Side-chain swaps in a nanobody against a DUF4265 protein

The target is a DUF4265 domain-containing protein from Archangiaceae. Its site consists mainly of strands and neighbouring loops, mixing nonpolar and charged side chains.

Target sequence: MTGTSTAQHVKILFRLEQDEDGYPPVSAETLWAITMDENLYKLDNIPFFATGIAVEDVVRAELEAGQLLYKEVVHPSGHSTFRVVVYNHDEVPEVRETFKQLGCLTEQSHLRGLIAIDVPPSVSWDELKRVLNTGREQDRWDYEEACLARS

Starting nanobody: QVQLVESGGGVVQPGRSLRLSCAASGFIGLPLDMGWYRQAPGKQRELVASINDISGYINYADSVKGRFTISRDNSKNTMYLQMNSLKPEDTAVYYCATRTYSFSTRETVLHWGQGTQVTVSS

Predicted complex (target, then binder):
Amino acid sequence: MTGTSTAQHVKILFRLEQDEDGYPPVSAETLWAITMDENLYKLDNIPFFATGIAVEDVVRAELEAGQLLYKEVVHPSGHSTFRVVVYNHDEVPEVRETFKQLGCLTEQSHLRGLIAIDVPPSVSWDELKRVLNTGREQDRWDYEEACLARS
Amino acid sequence: QVQLVESGGGVVQPGRSLRLSCAASGFIGLPLDMGWYRQAPGKQRELVASINDISGYINYADSVKGRFTISRDNSKNTMYLQMNSLKPEDTAVYYCATRTYSFSTRETVLHWGQGTQVTVSS
């Protein structure tokens, strides 16, 4: 190759199983990923609804009808994924900053109050859980554990 | 806990307009949608209009399309129903409702207001 080689960003489709009440409220979610090898991709953004996956996981995906369809995690990254619904939506910027100061990354959805949180392995688990549980006990938010790298 | 407070109901003549408001307060799980329902005497409660929180898509019952407009002011946690060209068959108790998901219980919960009476009569 004569030019600068850069990793290609692609979209991977994650099919979601909805329950009888229609949750999660979408049947599919796409995530950005970086091509690693044939059919192997490293996830590059935080899932809002898909479970069991985290940022920087290497996943296998296969082309189906013009879209890359997620199949399985091949190499877990050690990151965890949490979701927080902030009850007072005006507090979302403050809440995002709180998790950023713990060492997490966050993404905000257009679903009001919903934040997806990426937790790198370097983040103190005890501090993260104290913050999460304190906010729930104070009725500031609820949270779910979408992917746990630690138990 | 979650409170939904409707206002703006009343008695009006056919062809007139009313605007309903629904102020939300308290704790809510993940909002999935919000809407207006109505129940006339002896009938089942029916959807009038809704806003999907994910897509912003607005749905109207066929009987009110072109006459009613739902809107929301996110800064005030308040939803509105503008009801134009009112007819006697619009007479009902109007309820604000929101559907939310609880991460803790993994359940969808439907929350109702107390309702506000709308009466269309000459």
């Amino acid at each position: 190759m004569t030019g600068t080689s850069t990793a290609q960003h692609v979209k991977i489709l994650f099919r979601l199983e909805q329950d009888e009440d229609g949750y999660p409220p979408v049947s599919a979610e796409t995530l950005w990923a970086i091509t690693m090898d044939e059919n192997l991709y490293k996830l590059d953004n935080i899932p809002f609804f898909a479970t069991g996956i985290a940022v920087e996981d290497v996943v296998r995906a296969e082309l189906e009808a013009g879209q890359l369809l997620y199949k399985e995690v091949v190499h877990p990254s050690g990151h965890s994924t949490f979701r927080v619904v902030v009850y007072n939506h005006d507090e979302v910027p403050e809440v995002r900053e709180t998790f950023k100061q713990l060492g997490c990354l966050t993404e905000q959805s257009h679903l009001r109050g919903l934040i997806a949180i990426d937790v790198p392995p370097s983040v103190s688990w005890d501090e993260l859980k104290r913050v999460l549980n304190t906010g729930r006990e104070q009725d500031r938010w609820d949270y779910e554990e979408a992917c746990l790298a630690r138990s | 806990q979650v409170q939904l407070v409707e206002s703006g109901g009343g008695v009006v003549q056919p062809g007139r307009s009313l605007r309903l408001s629904c102020a939300a307060s308290g704790f809510i799980g993940l909002p999935l949608d919000m809407g207006w329902y109505r129940q006339a005497p002896g009938k089942q409660r029916e959807l009038v209009a809704s806003i999907n929180d994910i897509s912003g898509y607005i749905n109207y019952a066929d009987s009110v399309k072109g006459r009613f407009t739902i809107s929301r002011d996110n800064s005030k946690n308040t939803m509105y129903l503008q009801m134009n060209s009112l007819k006697p068959e619009d007479t009902a108790v109007y309820y604000c409702a929101t559907r939310t998901y609880s991460f803790s219980t993994r359940e969808t919960v439907l929350h109702w207001g107390q309702g506000t009476q709308v009466t269309v009569s000459s």

Every structure here is computed, and every verdict on binding is inferred from those structures without measurement. Each mutant is made from the best design so far, called the reference, and compared with it. Swaps are always in the binder, whose binding loops are CDR1, CDR2 and CDR3. Numbering is sequential along each chain.

1. Do glycine in place of Ile54 and tryptophan in place of Tyr101 impair binding? Prediction: No, binding is left intact, and the reference stays. CDR2 position 54 gives up packing against target Pro25 and Leu111 and a backbone hydrogen bond to target His110. In CDR3, Trp101 keeps target Tyr23 and adds Asp21, which may compensate.

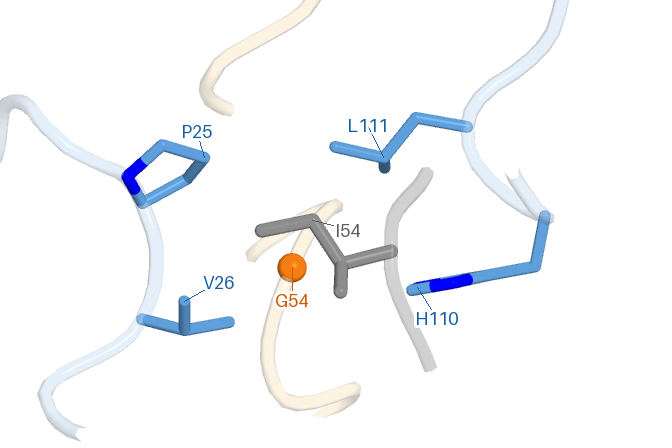
Glycine in place of Ile54 near target Pro25, His110 and Leu111, with the old side chain gray, the new residue orange and the target blue. Each close-up shows one of several predicted models, with close polar atoms joined by dashes; only those that persist from model to model count as bonds in the text.

2. Can a mutant with asparagine in place of Ile54 and arginine in place of Thr108 out-bind the reference? Prediction: No, it falls short. Asn54 adds a hydrogen bond to target His110 but leaves Pro25. In CDR3, Arg108 rests against target Asp21 as threonine does, forming no salt bridge, while binder Arg99 loses its hydrogen bond to that residue's backbone.

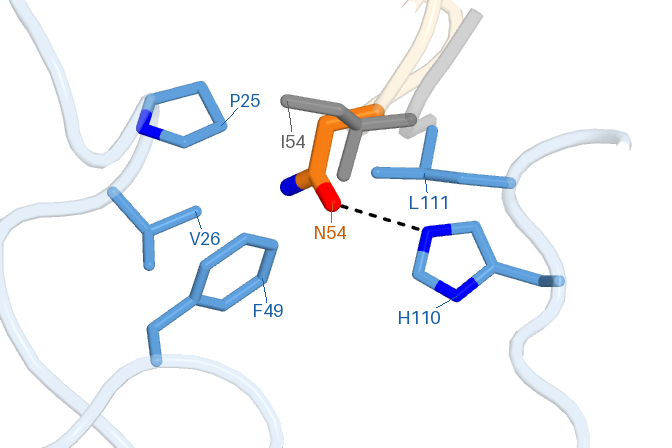
Asparagine in place of Ile54, near target Pro25, His110 and Leu111.

3. Is the binder better with valine in place of Gly29 and lysine in place of Arg99? Prediction: No, it is far poorer. No reliable bound arrangement emerges. In the reference, CDR1 Gly29 grazes target Val85 and Tyr87, and CDR3 Arg99 bonds to the target's Asp21 backbone. Valine may strain the loop, or lysine may miss that bond.

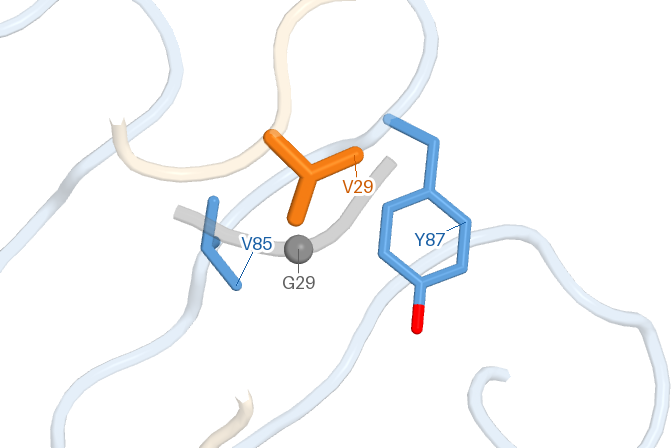
Valine in place of Gly29, near target Val85 and Tyr87.

4. Do proline in place of Phe27 and methionine in place of Tyr101 make a better or worse binder? Prediction: A worse binder. CDR1 position 27 goes from brushing target Tyr87 to packing against it and Asp139, and Met101 keeps target Tyr23. However, binder Leu30 loses target Leu111 and binder Arg99 loses its hydrogen bond, perhaps outweighing the gains.

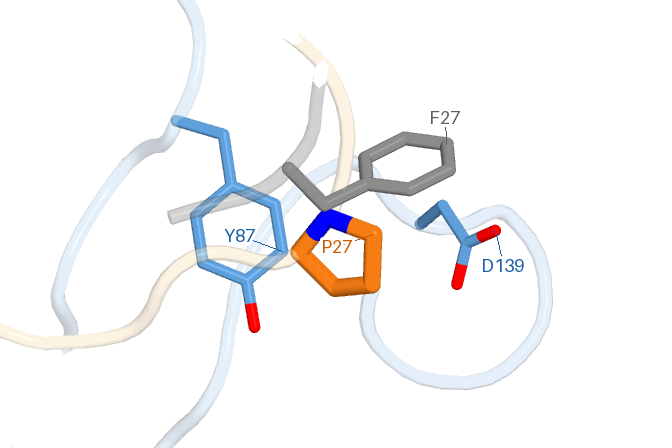
Proline in place of Phe27, near target Tyr87 and Asp139.

5. Are tryptophan in place of Tyr101 and serine in place of Thr108 harmful or helpful? Prediction: Neither, they are roughly neutral, and the reference stays. The larger ring extends from target Tyr23 to Asp19 and Asp21, and Ser108 adds hydrogen bonds to target Asp21. These extra contacts bring no evident benefit.

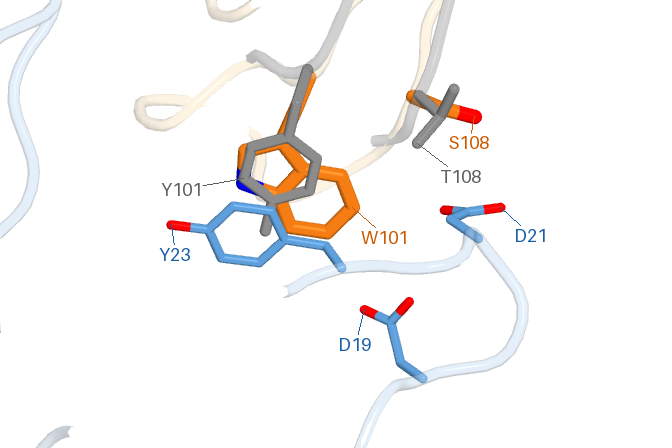
Tryptophan and serine in place of Tyr101 and Thr108, near target Asp19, Asp21 and Tyr23.

6. Do aspartate in place of Ile54 and asparagine in place of Ser102 raise binding? Prediction: They don't, they lower it. Asp54 keeps target Leu111 but loses Pro25 and His110, while CDR3 position 102 still only skims target Asp142. Since the glycine mutant holds level and the asparagine mutant does not, a polar side chain at 54 may cost more than a gap beside this largely nonpolar patch.

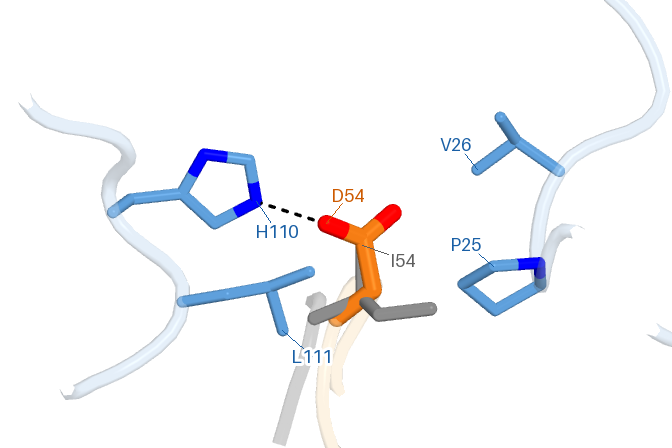
Aspartate in place of Ile54, near target Pro25, His110 and Leu111.

7. Do valine in place of Leu32 and phenylalanine in place of Tyr101 impair binding? Prediction: Yes, severely. The mutant cannot be placed on the target with confidence. In the reference, CDR1 Leu32 meets target Pro25, and binder Tyr101 meets target Tyr23. Shorter valine may leave a gap, though neither swap is tested alone.

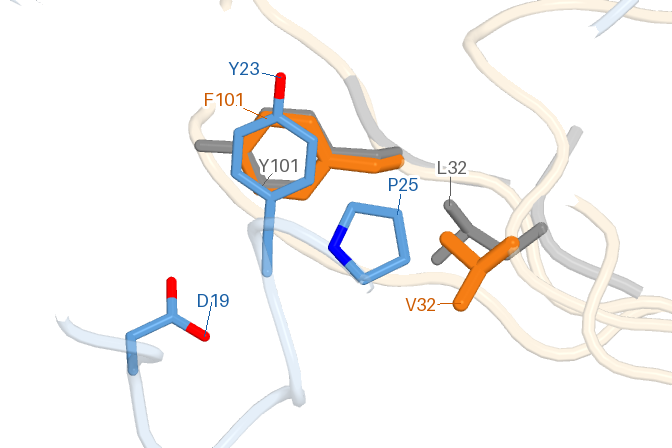
Valine and phenylalanine in place of Leu32 and Tyr101, near target Tyr23 and Pro25.

8. Can a mutant with phenylalanine in place of Leu30 and leucine in place of Phe103 out-bind the reference? Prediction: No, it falls far short. No dependable complex appears. In the reference, CDR1 Leu30 nestles among target Tyr23, Val85, Leu111 and Leu114, while CDR3 Phe103 lies across the target's strands. Both swaps remain hydrophobic, so shape probably matters.

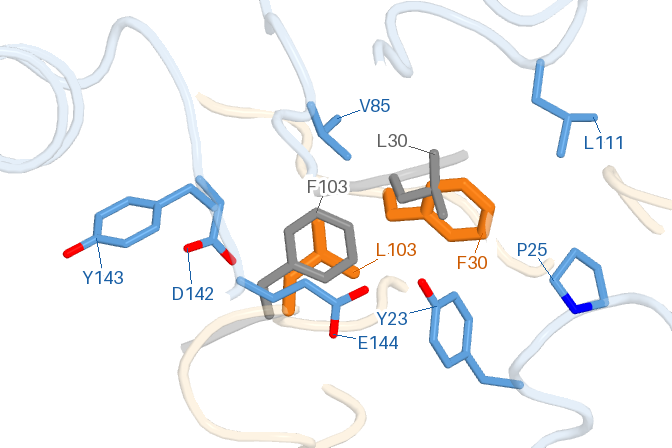
Phenylalanine and leucine in place of Leu30 and Phe103, near target Val85, Leu111 and Tyr143.

9. Is the binder better with arginine in place of both Tyr101 and Glu107? Prediction: Yes, it is the better binder, and becomes the reference. Arg101 keeps target Tyr23 and adds a salt bridge to Asp19. CDR3 position 107, previously without a steady partner, bridges to target Asp21. Binder Arg99 loses its hydrogen bond, but matching this acidic loop's charge seems to outweigh that.

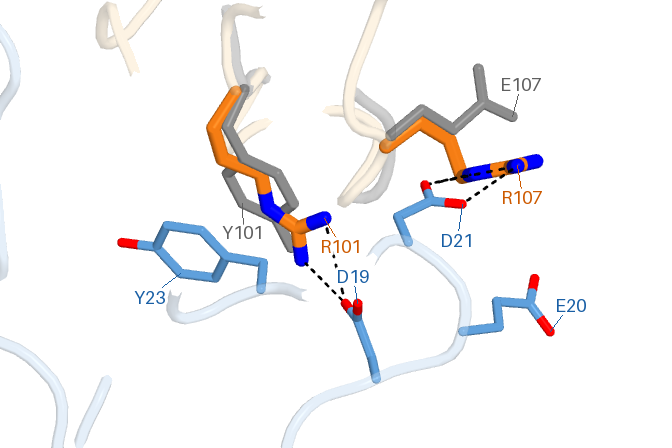
Arginines in place of Tyr101 and Glu107, near target Asp19, Asp21 and Tyr23.

10. Do valine in place of Asp53 and lysine in place of Arg107 make a better or worse binder? Prediction: A worse binder. Lys107 stays positive yet loses the bridge to target Asp21, suggesting that arginine's reach and forked tip matter. In CDR2, position 53 also gives up faint contact with target His110 and Arg112.

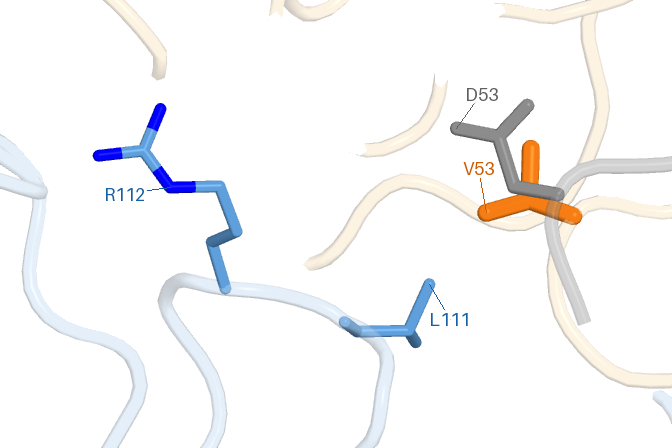
Valine in place of Asp53, near target Leu111 and Arg112.

11. Are lysine in place of Ile28 and valine in place of Pro31 harmful or helpful? Prediction: Helpful, and this mutant becomes the reference. In CDR1, Lys28 preserves isoleucine's packing against target Tyr87 and adds a salt bridge to Asp139. That is the likelier source of the gain, as position 31 only grazes target Arg112 either way.

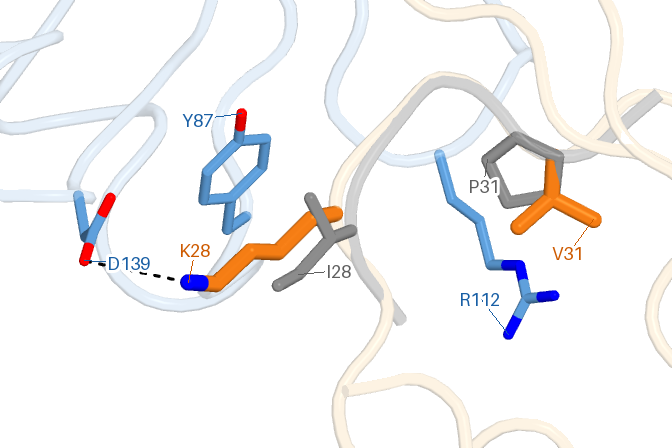
Lysine and valine in place of Ile28 and Pro31, near target Tyr87, Arg112 and Asp139.

12. Do glutamate in place of Lys28 and phenylalanine in place of Leu32 raise binding? Prediction: They don't, they lower it. Glu28 trades the salt bridge with target Asp139 and packing against Tyr87 for a backbone hydrogen bond to Tyr87. Phe32 meets target Tyr23 and Pro25, as the reference's leucine does, so charge reversal is the more plausible cause.

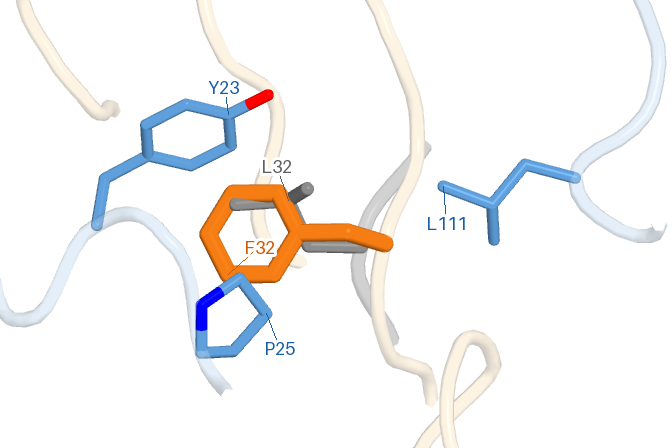
Phenylalanine in place of Leu32, near target Tyr23, Pro25 and Leu111.

13. Do tryptophan in place of Phe27 and aspartate in place of Asn52 impair binding? Prediction: No, they improve it, and both join the reference. Whereas Phe27 only brushes target Tyr87, the larger Trp27 rests against target His89, and binder Val31 settles onto target Arg112. CDR2 position 52 has no steady contact before or after, though it could contribute indirectly.

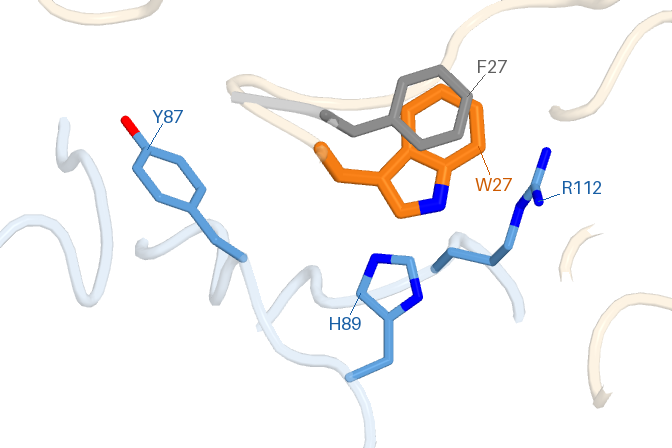
Tryptophan in place of Phe27, near target Tyr87, His89 and Arg112.

14. Can a mutant with leucine in place of Asp53 and tyrosine in place of Arg101 out-bind the reference? Prediction: No, it falls short. In this reference, binder Asp53 forms a salt bridge with target Arg112, and binder Arg101 with target Asp19. The uncharged replacements lose both, probably explaining the decline, although Tyr101 keeps target Tyr23.

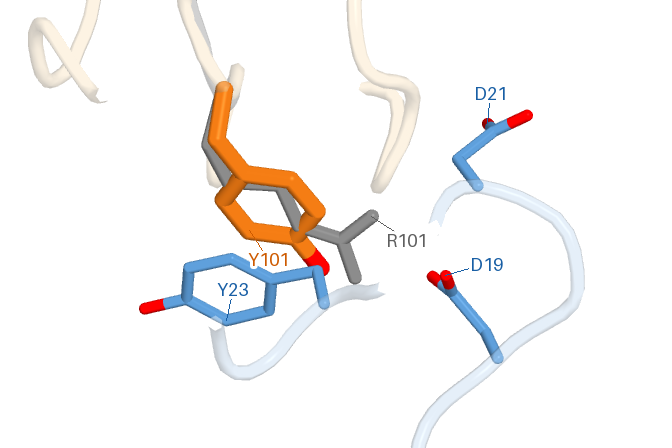
Tyrosine in place of Arg101, near target Asp19, Asp21 and Tyr23.

15. Is the binder better with arginine in place of Phe103 and tryptophan in place of Arg106? Prediction: No, it is much poorer. Arg103 gains a salt bridge to target Glu144 but loses packing against Arg83, Leu114 and Tyr143. CDR3 position 106 shifts from the fringe of the acidic loop onto target Glu144. The new contacts apparently cannot replace the snug phenyl ring.

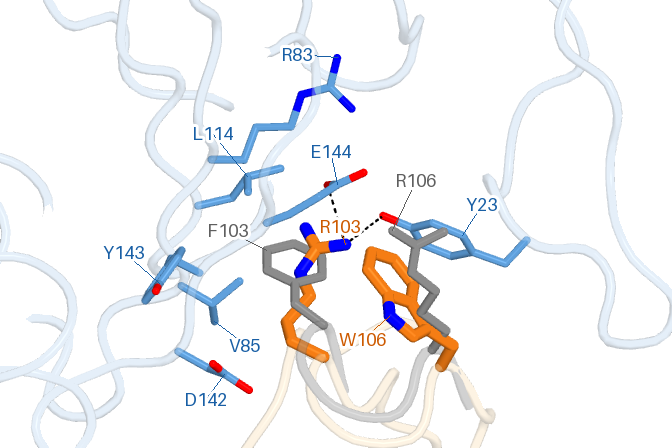
Arginine and tryptophan in place of Phe103 and Arg106, near target Arg83, Tyr143 and Glu144.

16. Do threonine in place of Leu30 and glycine in place of Met34 make a better or worse binder? Prediction: Neither, it stays comparable, and the reference stands. Smaller Thr30 keeps target Leu111 and Leu114 but loses Tyr23 and Val85, and CDR1 position 34 loses a faint touch on target Arg112. A new bridge from binder Arg101 to target Asp21 may compensate.

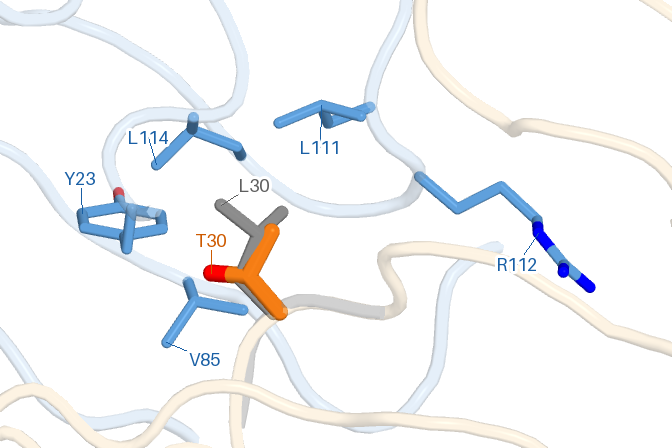
Threonine in place of Leu30, near target Tyr23, Val85, Leu111 and Leu114.

17. Are glycine in place of Asp53 and tyrosine in place of Arg101 harmful or helpful? Prediction: Harmful. The salt bridges to target Arg112 and Asp19 vanish again, and binder Trp27 leaves target His89. Mutants with bulky leucine or tiny glycine at 53 both decline, which points to lost charge, but both also carry Tyr101, so either position could be responsible.

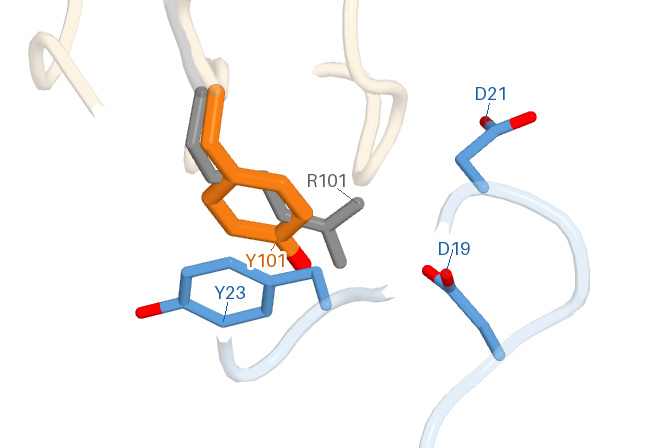
Tyrosine in place of Arg101, beside target Asp19, Asp21 and Tyr23.

The best design overall is mutant 13, predicted to bind far better than the start and modelled with a confident interface. It carries Trp27, Lys28, Val31, Asp52, Arg101 and Arg107.

Final sequence: QVQLVESGGGVVQPGRSLRLSCAASGWKGLVLDMGWYRQAPGKQRELVASIDDISGYINYADSVKGRFTISRDNSKNTMYLQMNSLKPEDTAVYYCATRTRSFSTRRTVLHWGQGTQVTVSS

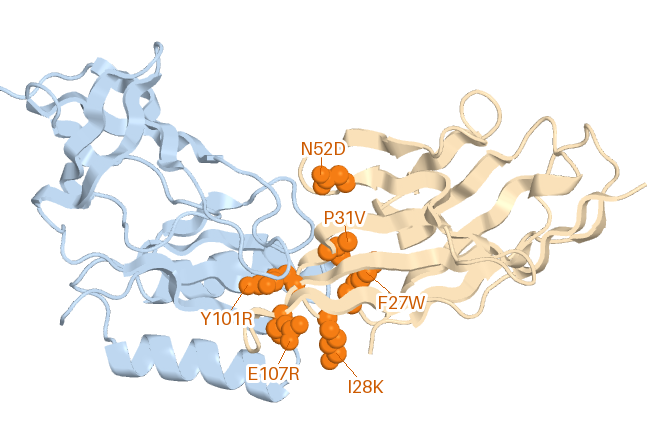
The final complex, with the target pale blue, the binder pale orange and side chains that differ from the start as orange spheres.

What does this target want from a binder? The predictions favor a nonpolar core flanked by complementary charges, though paired swaps leave individual roles inferred. In the core, they favor phenylalanine at binder position 103 across the target's strands, leucine at 30 and isoleucine at 54 against target Leu111, and leucine at 32 against target Pro25. Threonine at 30 and glycine at 54 appear tolerable.

Around the core, they favor arginines at 101 and 107 for target Asp19 and Asp21, lysine at 28 for target Asp139, aspartate at 53 for target Arg112, and tryptophan at 27 for target His89. They argue against removing or reversing those charges, putting asparagine or aspartate at 54, or replacing binder Phe103, and suggest caution with binder Gly29, Leu32 and Arg99.